# Side-chain swaps in a nanobody against a DUF2442 domain-containing protein

The target was a DUF2442 domain-containing protein from Pseudomonadota.

Target sequence, possibly a single domain of the protein: MREVVHVRRFEKLGAYRLKLQFTDGLAGEWDFSTLASDPRPVTAPFRDPAYFDKVFLDFGALTWPNGFDWSPEALHADMAAAGVLKFETAAA

Starting nanobody, numbered sequentially rather than by an antibody scheme: QLQLVESGGGLVQAGGSLRLSCTASGSIYIAGWFRQGPGKEREFVAVIKWSSGTAYYVDSVKGRFTISRDNAKNTLYLQMNSLKSEDTAVYYCAALSADDLDLVYWGKGTRVTVSS

Co-folded model of the target and the binder:
């Protein structure tokens, strides 16, 4: 059976920043501001921070109205590599 | 209630190896290692999903450290190779219990000192 990590929920922190909680219990903050300077046509709307704020979850993936999405597995891997993941739940 | 007991820390020369162990008293959903160096905040090192064995690492240890688990012994491991002075820290085992995913359990830590 496939065991795939998803974004369970997020909180907007402003200015391209999100607090993310994954289905595996790990959480962290991530700065998506590189989207604002990404040269791809599909990312052009991100030059406006108000467009970034239209983010929603679609089947556990961060998704925007034009269909751009961010793989939750890739996001989790990038956050792990950067060392920003932590357990958010209360300590016993 | 999940109890976690770390062992295996010590003094080792740069370039050397050390294996940390963490024995758990109950069911684990995900477990991992975090470390706190002198004057630093506790930071992520590696985690492993207990059922699948899928692991994630911080870039600074990738290729040098290997996280693993032994289901029969209910024990988490961290094999640390090619150790560097920046790896000096107190290493903590942490886990979410399979019986209660709302609570994180932490060990008391084991000290690793890497000398040049």
């Amino acid at each position: 059976m496939r065991e795939v990590v998803h974004v369970r929920r997020f909180e907007k922190l402003g200015a391209y920043r999100l607090k993310l909680q994954f289905t595996d219990g790990l959480a962290g903050e991530w700065d998506f501001s590189t989207l604002a300077s990404d040269p791809r046509p599909v990312t052009a709307p991100f030059r406006d921070p108000a467009y970034f704020d239209k983010v929603f979850l679609d089947f556990g993936a961060l998704t925007w109205p034009n269909g751009f999405d961010w793989s939750p597995e890739a996001l989790h891997a990038d956050m792990a590599a950067a060392g920003v993941l932590k357990f958010e739940t209360a300590a016993a | 209630q999940l109890q976690l007991v770390e062992s295996g820390g010590g003094l080792v020369q740069a370039g050397g190896s050390l294996r940390l162990s963490c024995t758990a008293s109950g069911s684990i959903y995900i477990a991992g290692w975090f470390r706190q160096g002198p004057g630093k905040e506790r930071e992520f090192v590696a985690v492993i999903k207990w059922s699948s064995g899928t692991a994630y690492y911080v870039d600074s240890v990738k290729g040098r450290f290997t996280i693993s688990r032994d289901n029969a012994k209910n024990t988490l491991y961290l094999q640390m190779n090619s150790l560097k002075s920046e790896d000096t820290a107190v290493y903590y085992c942490a886990a979410l219990s399979a019986d209660d995913l709302d609570l994180v359990y932490w060990g008391k830590g084991t000290r690793v000192t890497v000398s040049s």

All structures and binding changes described here were predicted by computation, and none was measured.

## Round 1: Y56→T and A94→V

Against the target, Y56→T with A94→V made for a far worse predicted binder. The binder's Y56 had rested against target H76, and its A94 against target F87. The variant could not be placed reliably, so its contacts were unknown. Threonine may have lacked the reach of tyrosine, or valine may have crowded F87. The starting sequence remained the working design.

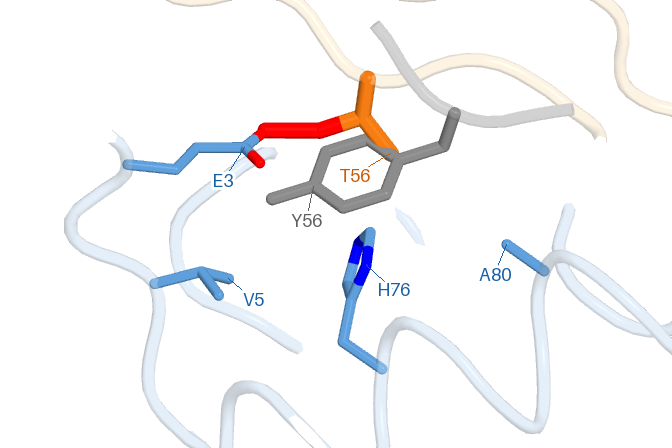
Y56→T, with the old side chain in gray, the new one in orange, and target E3, V5, H76 and A80 in blue. In every panel, a dashed line is a polar contact in that particular model; some don't hold up in repeat predictions, and the text doesn't count them.

## Round 2: Y29→L and D102→W

Carrying Y29→L and D102→W, the binder was predicted to attach far less firmly. Its Y29 had leaned on target D24, while its D102 had only grazed target T89 and A90. The pair removed an aromatic ring at one site and put a bulky one in place of a charge at the other. No dependable complex emerged to show which mattered, and neither was kept.

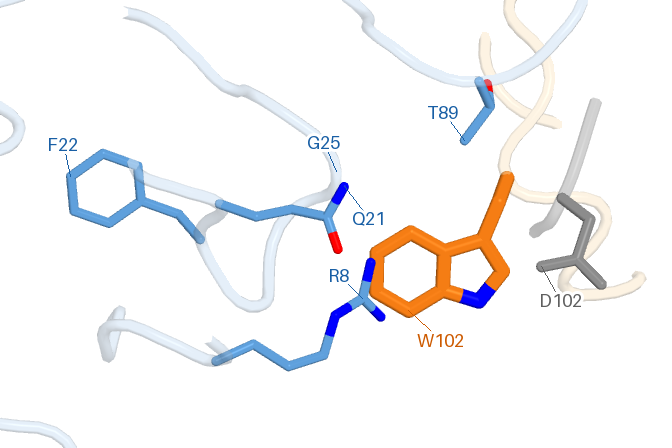
D102→W near target R8, Q21, F22, G25 and T89, with the variant laid onto the earlier pose.

## Round 3: D102→W

Following D102→W alone, the binder was expected to bind far less tightly. Replacing the aspartate at the edge of target T89 and A90 again left no trustworthy pose, and such faint original contacts did not explain why. Tryptophan was thus damaging by itself in this background, so round 2 could not be read as a verdict on Y29→L. The swap was dropped.

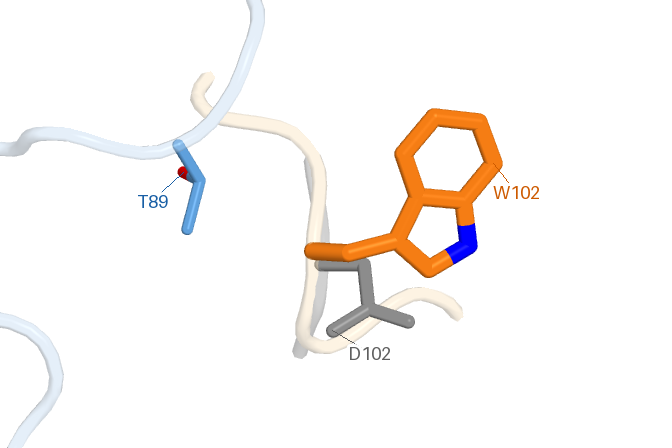
D102→W near target T89, with the variant laid onto the earlier pose.

## Round 4: S52→R and D102→Y

Once S52→R and D102→Y were introduced, the modelled binder held the target much more loosely. Its S52 had lacked a steady partner, and its D102 had just brushed target T89 and A90. The variant had no reliable placement. Another aromatic at position 102 echoed round 3, although the long, charged arginine could also have interfered. The working design was unchanged.

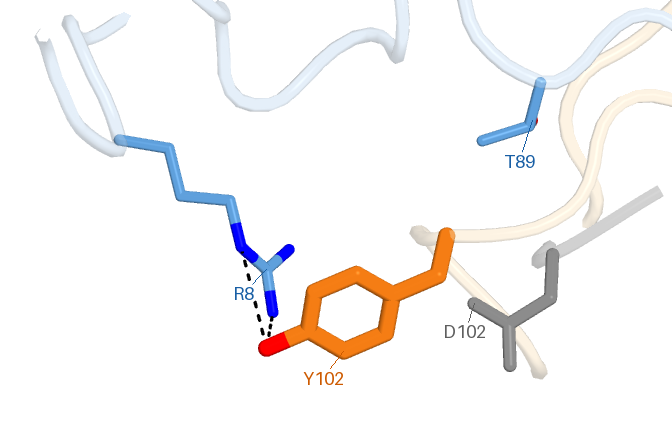
D102→Y near target R8 and T89.

## Round 5: I30→R and A94→F

I30→R with A94→F made for a much poorer binder in the prediction. The binder's I30 and A94 had both lain against target F87, with I30 also meeting target D24. Arginine could in principle pair with that aspartate, but no convincing complex formed. A charge and an extra ring plausibly disrupted the nonpolar space around F87. Both swaps were discarded.

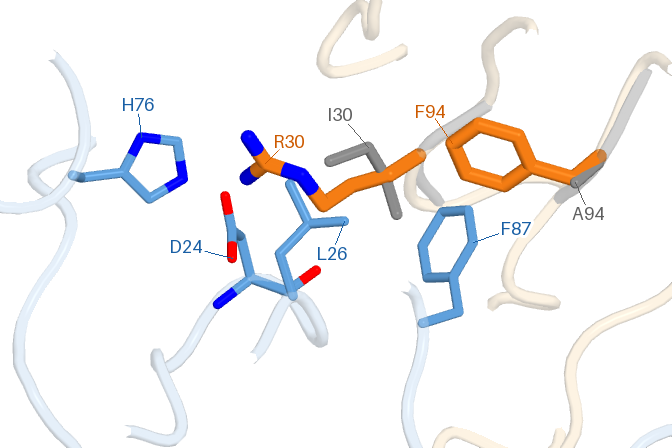
I30→R and A94→F near target D24, L26, H76 and F87, with the variant laid onto the earlier pose.

## Round 6: V104→P

Carrying V104→P, the binder was predicted to attach more firmly. Its V104 had touched target F87 and T89 and made backbone hydrogen bonds with target A90 and A92. Proline gave up those bonds and lay along target F87, E88 and T89. Binder D102 settled against target A90, while binder L103 and Y105 left target A90 and A92, respectively.

Proline has no backbone NH to donate, but its ring restricts the chain. A stiffer loop that fitted this stretch better may have outweighed the lost bonds. This variant became the working design.

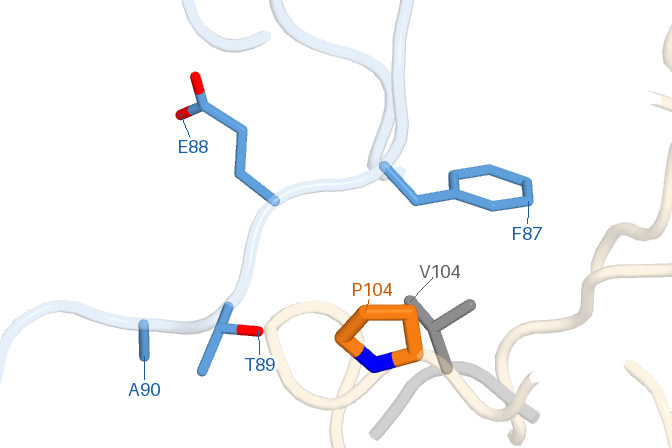
V104→P near target F87, E88, T89 and A90.

## Round 7: Y56→N and L101→D

Following Y56→N and L101→D, computed binding was far weaker. Binder Y56 had covered H76 and A80 on the target's helix, whereas N56 hydrogen-bonded to target D24 in a shifted pose. Binder L101 had skimmed target T23 and G25, and D101 found no steady partner.

In the shift, binder F34 and F44 gained target L26, and F44 exchanged target G83 for H76, but binder Y29 and I30 lost target D24 and L26, respectively. The tyrosine may have helped set the binder's orientation, although the added negative charge could also have hurt. The pair was not retained.

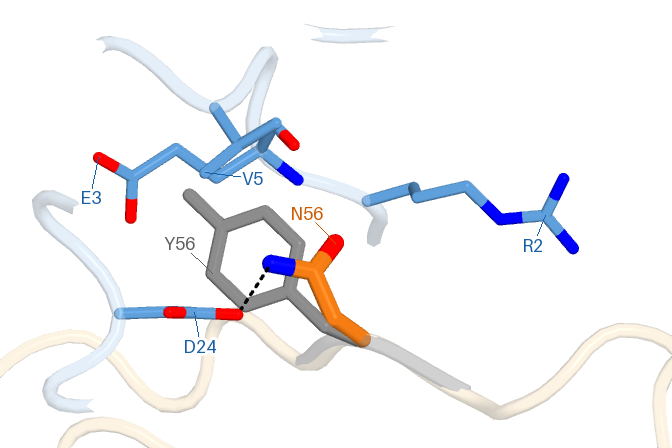
Y56→N near target R2, E3, V5 and D24, with the old binder laid onto the new pose.

## Round 8: T54→V

Once T54→V was made, the binder was predicted to bind about as before. Neither threonine nor the similarly shaped valine kept a steady contact with the target, consistent with little effect from exchanging a hydroxyl for a methyl group. The working design kept T54.

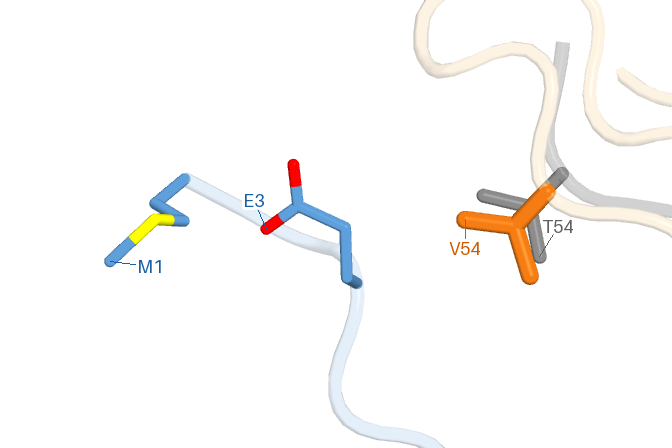
T54→V near target M1 and E3.

## Round 9: Y56→F and P104→A

Against the target, Y56→F with P104→A made for a far worse modelled binder. Its Y56 had met target H76 and A80, and its P104 target F87, E88 and T89, but the variant's position was uncertain. Phenylalanine removed only a hydroxyl, while alanine removed proline's ring and its restraint on the loop. Either loss could have been responsible, and both swaps were set aside.

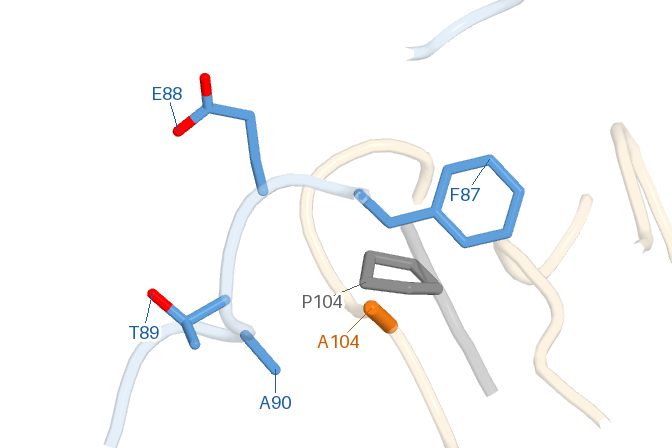
P104→A near target F87, E88, T89 and A90.

## Round 10: Y56→A and P104→Q

Carrying Y56→A and P104→Q, the binder was expected to attach much less firmly. Alanine stripped away the ring facing target H76 and A80, and glutamine put a flexible, polar chain where proline had fitted target F87 through T89. No reliable pose resulted, perhaps because both patches were disturbed at once. The working design kept Y56 and P104.

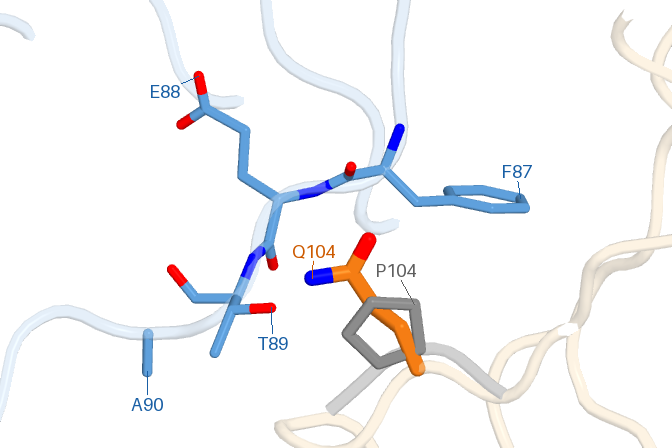
P104→Q near target F87, E88, T89 and A90, with the variant laid onto the earlier pose.

## Round 11: Y29→F and A94→K

Following Y29→F and A94→K, the binder was predicted to bind far less tightly. Its Y29 had contacted target D24 and its A94 target F87, and the new contacts could not be established. Valine, phenylalanine and lysine at position 94 had now all accompanied large losses, suggesting little spare room beside F87, though each came with a second swap. The pair was rejected.

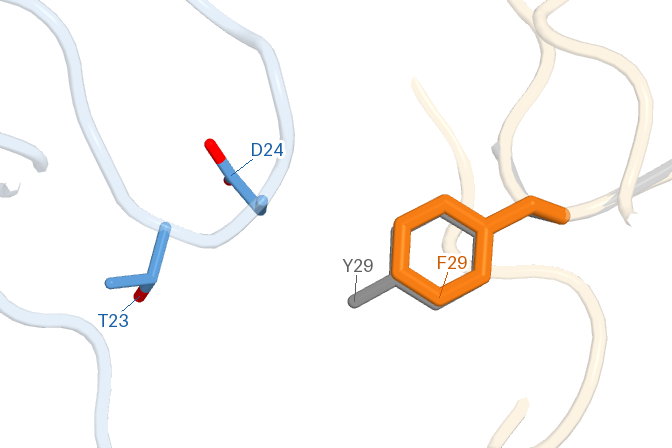
Y29→F near target T23 and D24, with the variant laid onto the earlier pose.

## Round 12: D102→V and P104→T

Once D102→V and P104→T were in place, modelled binding was much looser. In the working design, D102 formed salt bridges with target R8 and R9 and a backbone hydrogen bond with target A90. Valine could not pair with those arginines, and threonine lacked the proline ring that lay along target F87 through T89. Either change might explain why no credible complex was found. Neither went forward.

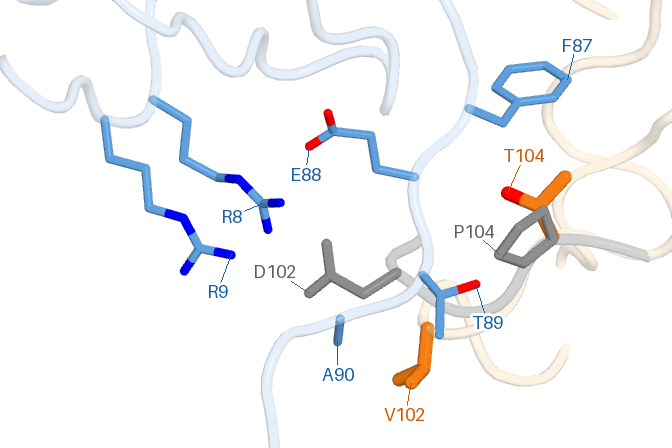
D102→V and P104→T near target R8, R9 and F87 through A90, with the variant laid onto the earlier pose.

## Round 13: K49→Y and D102→W

K49→Y with D102→W made for a better predicted binder. Binder K49 had formed a salt bridge with target E3 and touched target D24, whereas Y49 lay against both and hydrogen-bonded to D24. Binder W102 gave up the aspartate's salt bridges but spread over target R8, G25 and A90, keeping the backbone bond to A90. Binder Y56 also gained target A77, while binder I30 lost target D24.

Broad ring contacts apparently made up for the lost charge pairs. The tryptophan that had hurt in round 3 now had P104 and Y49 alongside it, and either might have helped accommodate it. Both swaps entered the working design, with their separate contributions unknown.

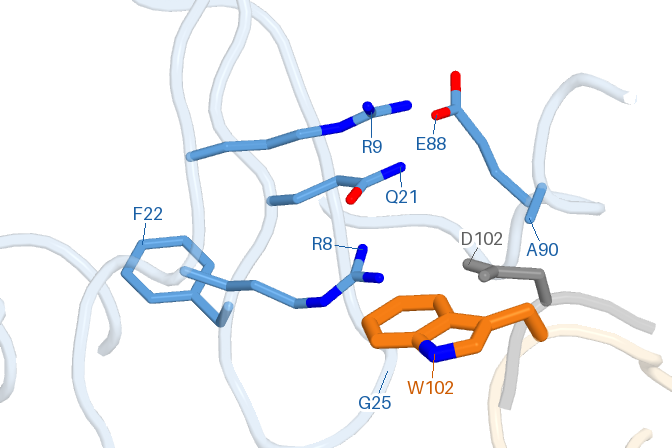
D102→W near target R8, R9, Q21, F22, G25, E88 and A90.

## Round 14: I30→V and L101→R

Carrying I30→V and L101→R, the binder was predicted to attach far less firmly. Its I30 had spanned target L26 and F87, but the shorter valine reached only F87. Binder R101 replaced leucine's contact with target D24 by a salt bridge with target E3. Exposed charge pairs compete with water, and this one seemingly did not repay the lost close fit. The working design stood.

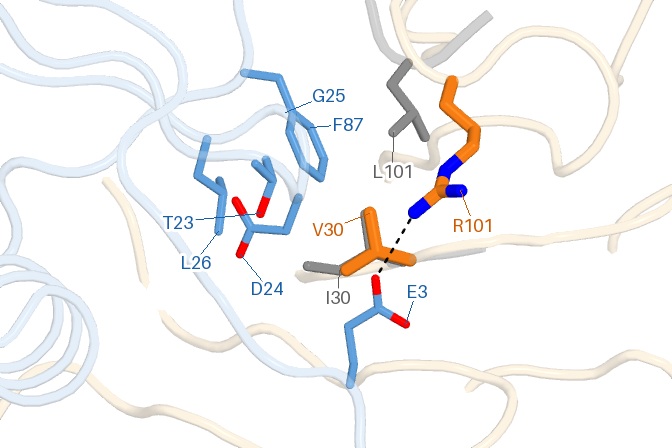
I30→V and L101→R near target E3, T23 through L26, and F87.

## Round 15: A95→Y and L101→T

Following A95→Y and L101→T, the binder was expected to bind less tightly. Its position 95 only grazed target F87 with either side chain, while T101 lost leucine's contact with target D24. Binder W102 picked up D24 but let go of target R8 and A90, including the backbone bond. Leucine may have helped position its neighbor, or the bulky tyrosine may have reshaped the loop. Both swaps were dropped.

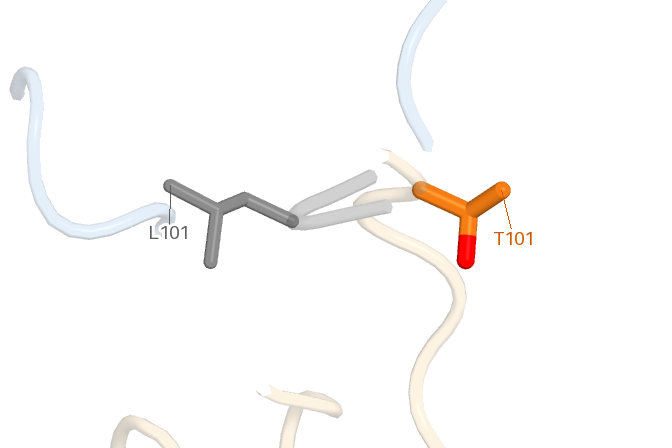
L101→T, with the old binder laid onto the new pose and no target residue close enough to draw.

## Round 16: T54→V and A55→T

Once T54→V and A55→T were introduced, the modelled binder held the target more tightly. Its T54 had scarcely reached target E3, but V54 nestled against target M1, R2 and E3. Binder T55, like the alanine before it, had no steady contact. Binder Y56 gained target R2 and a hydrogen bond to the backbone of E3, and binder Y49 gained a hydrogen bond to target H76.

T54→V alone had been neutral in round 8, so T55 or the swaps from round 13 may have brought the valine within reach of the target's N-terminus. The pair joined the working design.

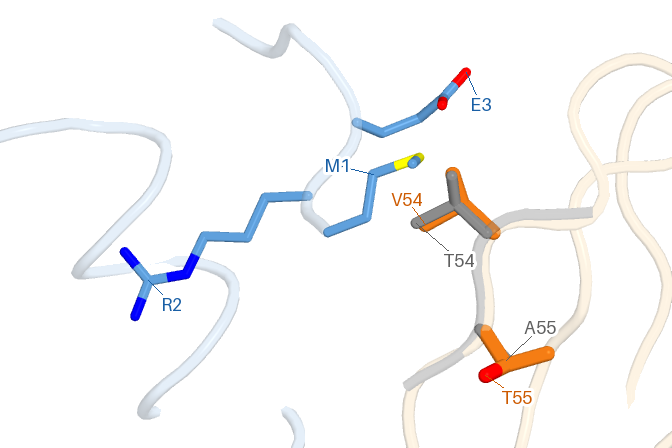
T54→V and A55→T with target M1, R2 and E3.

## Round 17: I30→V and W102→F

Against the target, I30→V with W102→F made for a worse predicted binder. Binder V30 again kept target F87 and lost L26. Binder W102 had covered target R8, Q21 and G25 and bonded to the backbone of A90, whereas the smaller F102 merely skimmed target T23 and G25. Binder L101 also lost target D24, and binder Y56 traded its contact with target R2 for E3. Both replacements appeared too short for their sites, although neither was tested alone, and they were not kept.

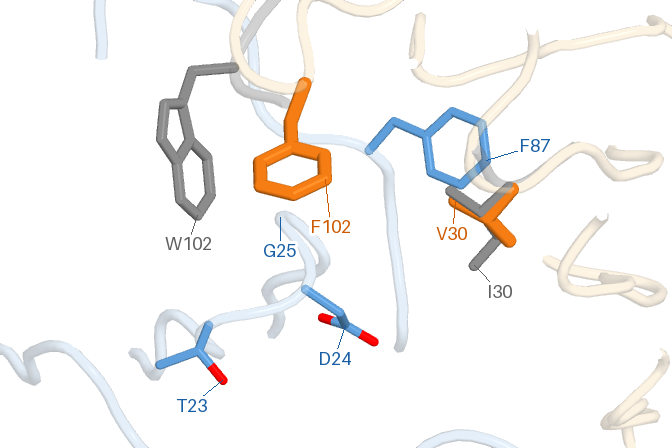
W102→F and I30→V near target T23, D24, G25 and F87, with the old binder laid onto the new pose.

## What the predictions favored

The best design came from round 16 and carried K49→Y, T54→V, A55→T, D102→W and V104→P. It was predicted to bind far better than the starting nanobody, with a confidently modelled interface.

Final sequence: QLQLVESGGGLVQAGGSLRLSCTASGSIYIAGWFRQGPGKEREFVAVIYWSSGVTYYVDSVKGRFTISRDNAKNTLYLQMNSLKSEDTAVYYCAALSADDLWLPYWGKGTRVTVSS

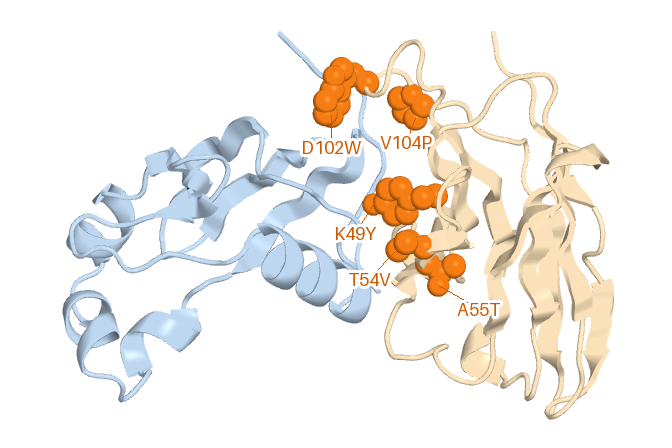
The whole final complex, with the target in pale blue, the binder in pale orange and the side chains that differ from the start as orange spheres.

The predictions favored a nonpolar cradle for target F87, built from binder I30, F34, A94, L96 and P104. Within it, the preferred residues were an isoleucine long enough to reach target L26, a small alanine at 94, and proline at 104, the only improvement isolated by a single swap. Binder Y56 covered the target's helix, while binder F44, V58 and D59, which were never varied, held the helix end and the following loop.

Around target E3 and D24, the favored binder offered uncharged side chains: tyrosines at 29 and 49, a hydrogen-bonding serine at 52, valine at 54 (accompanied by T55) and leucine at 101. A broad tryptophan at 102 suited target R8, Q21 and G25, but was favored only in designs that also carried P104 and Y49.

The predictions argued against enlarging binder A94, shortening or charging I30, making L101 polar or charged, shrinking W102, and replacing Y56 or P104. These cautions all came from paired swaps, so they were firmer for the combinations tried than for any one position.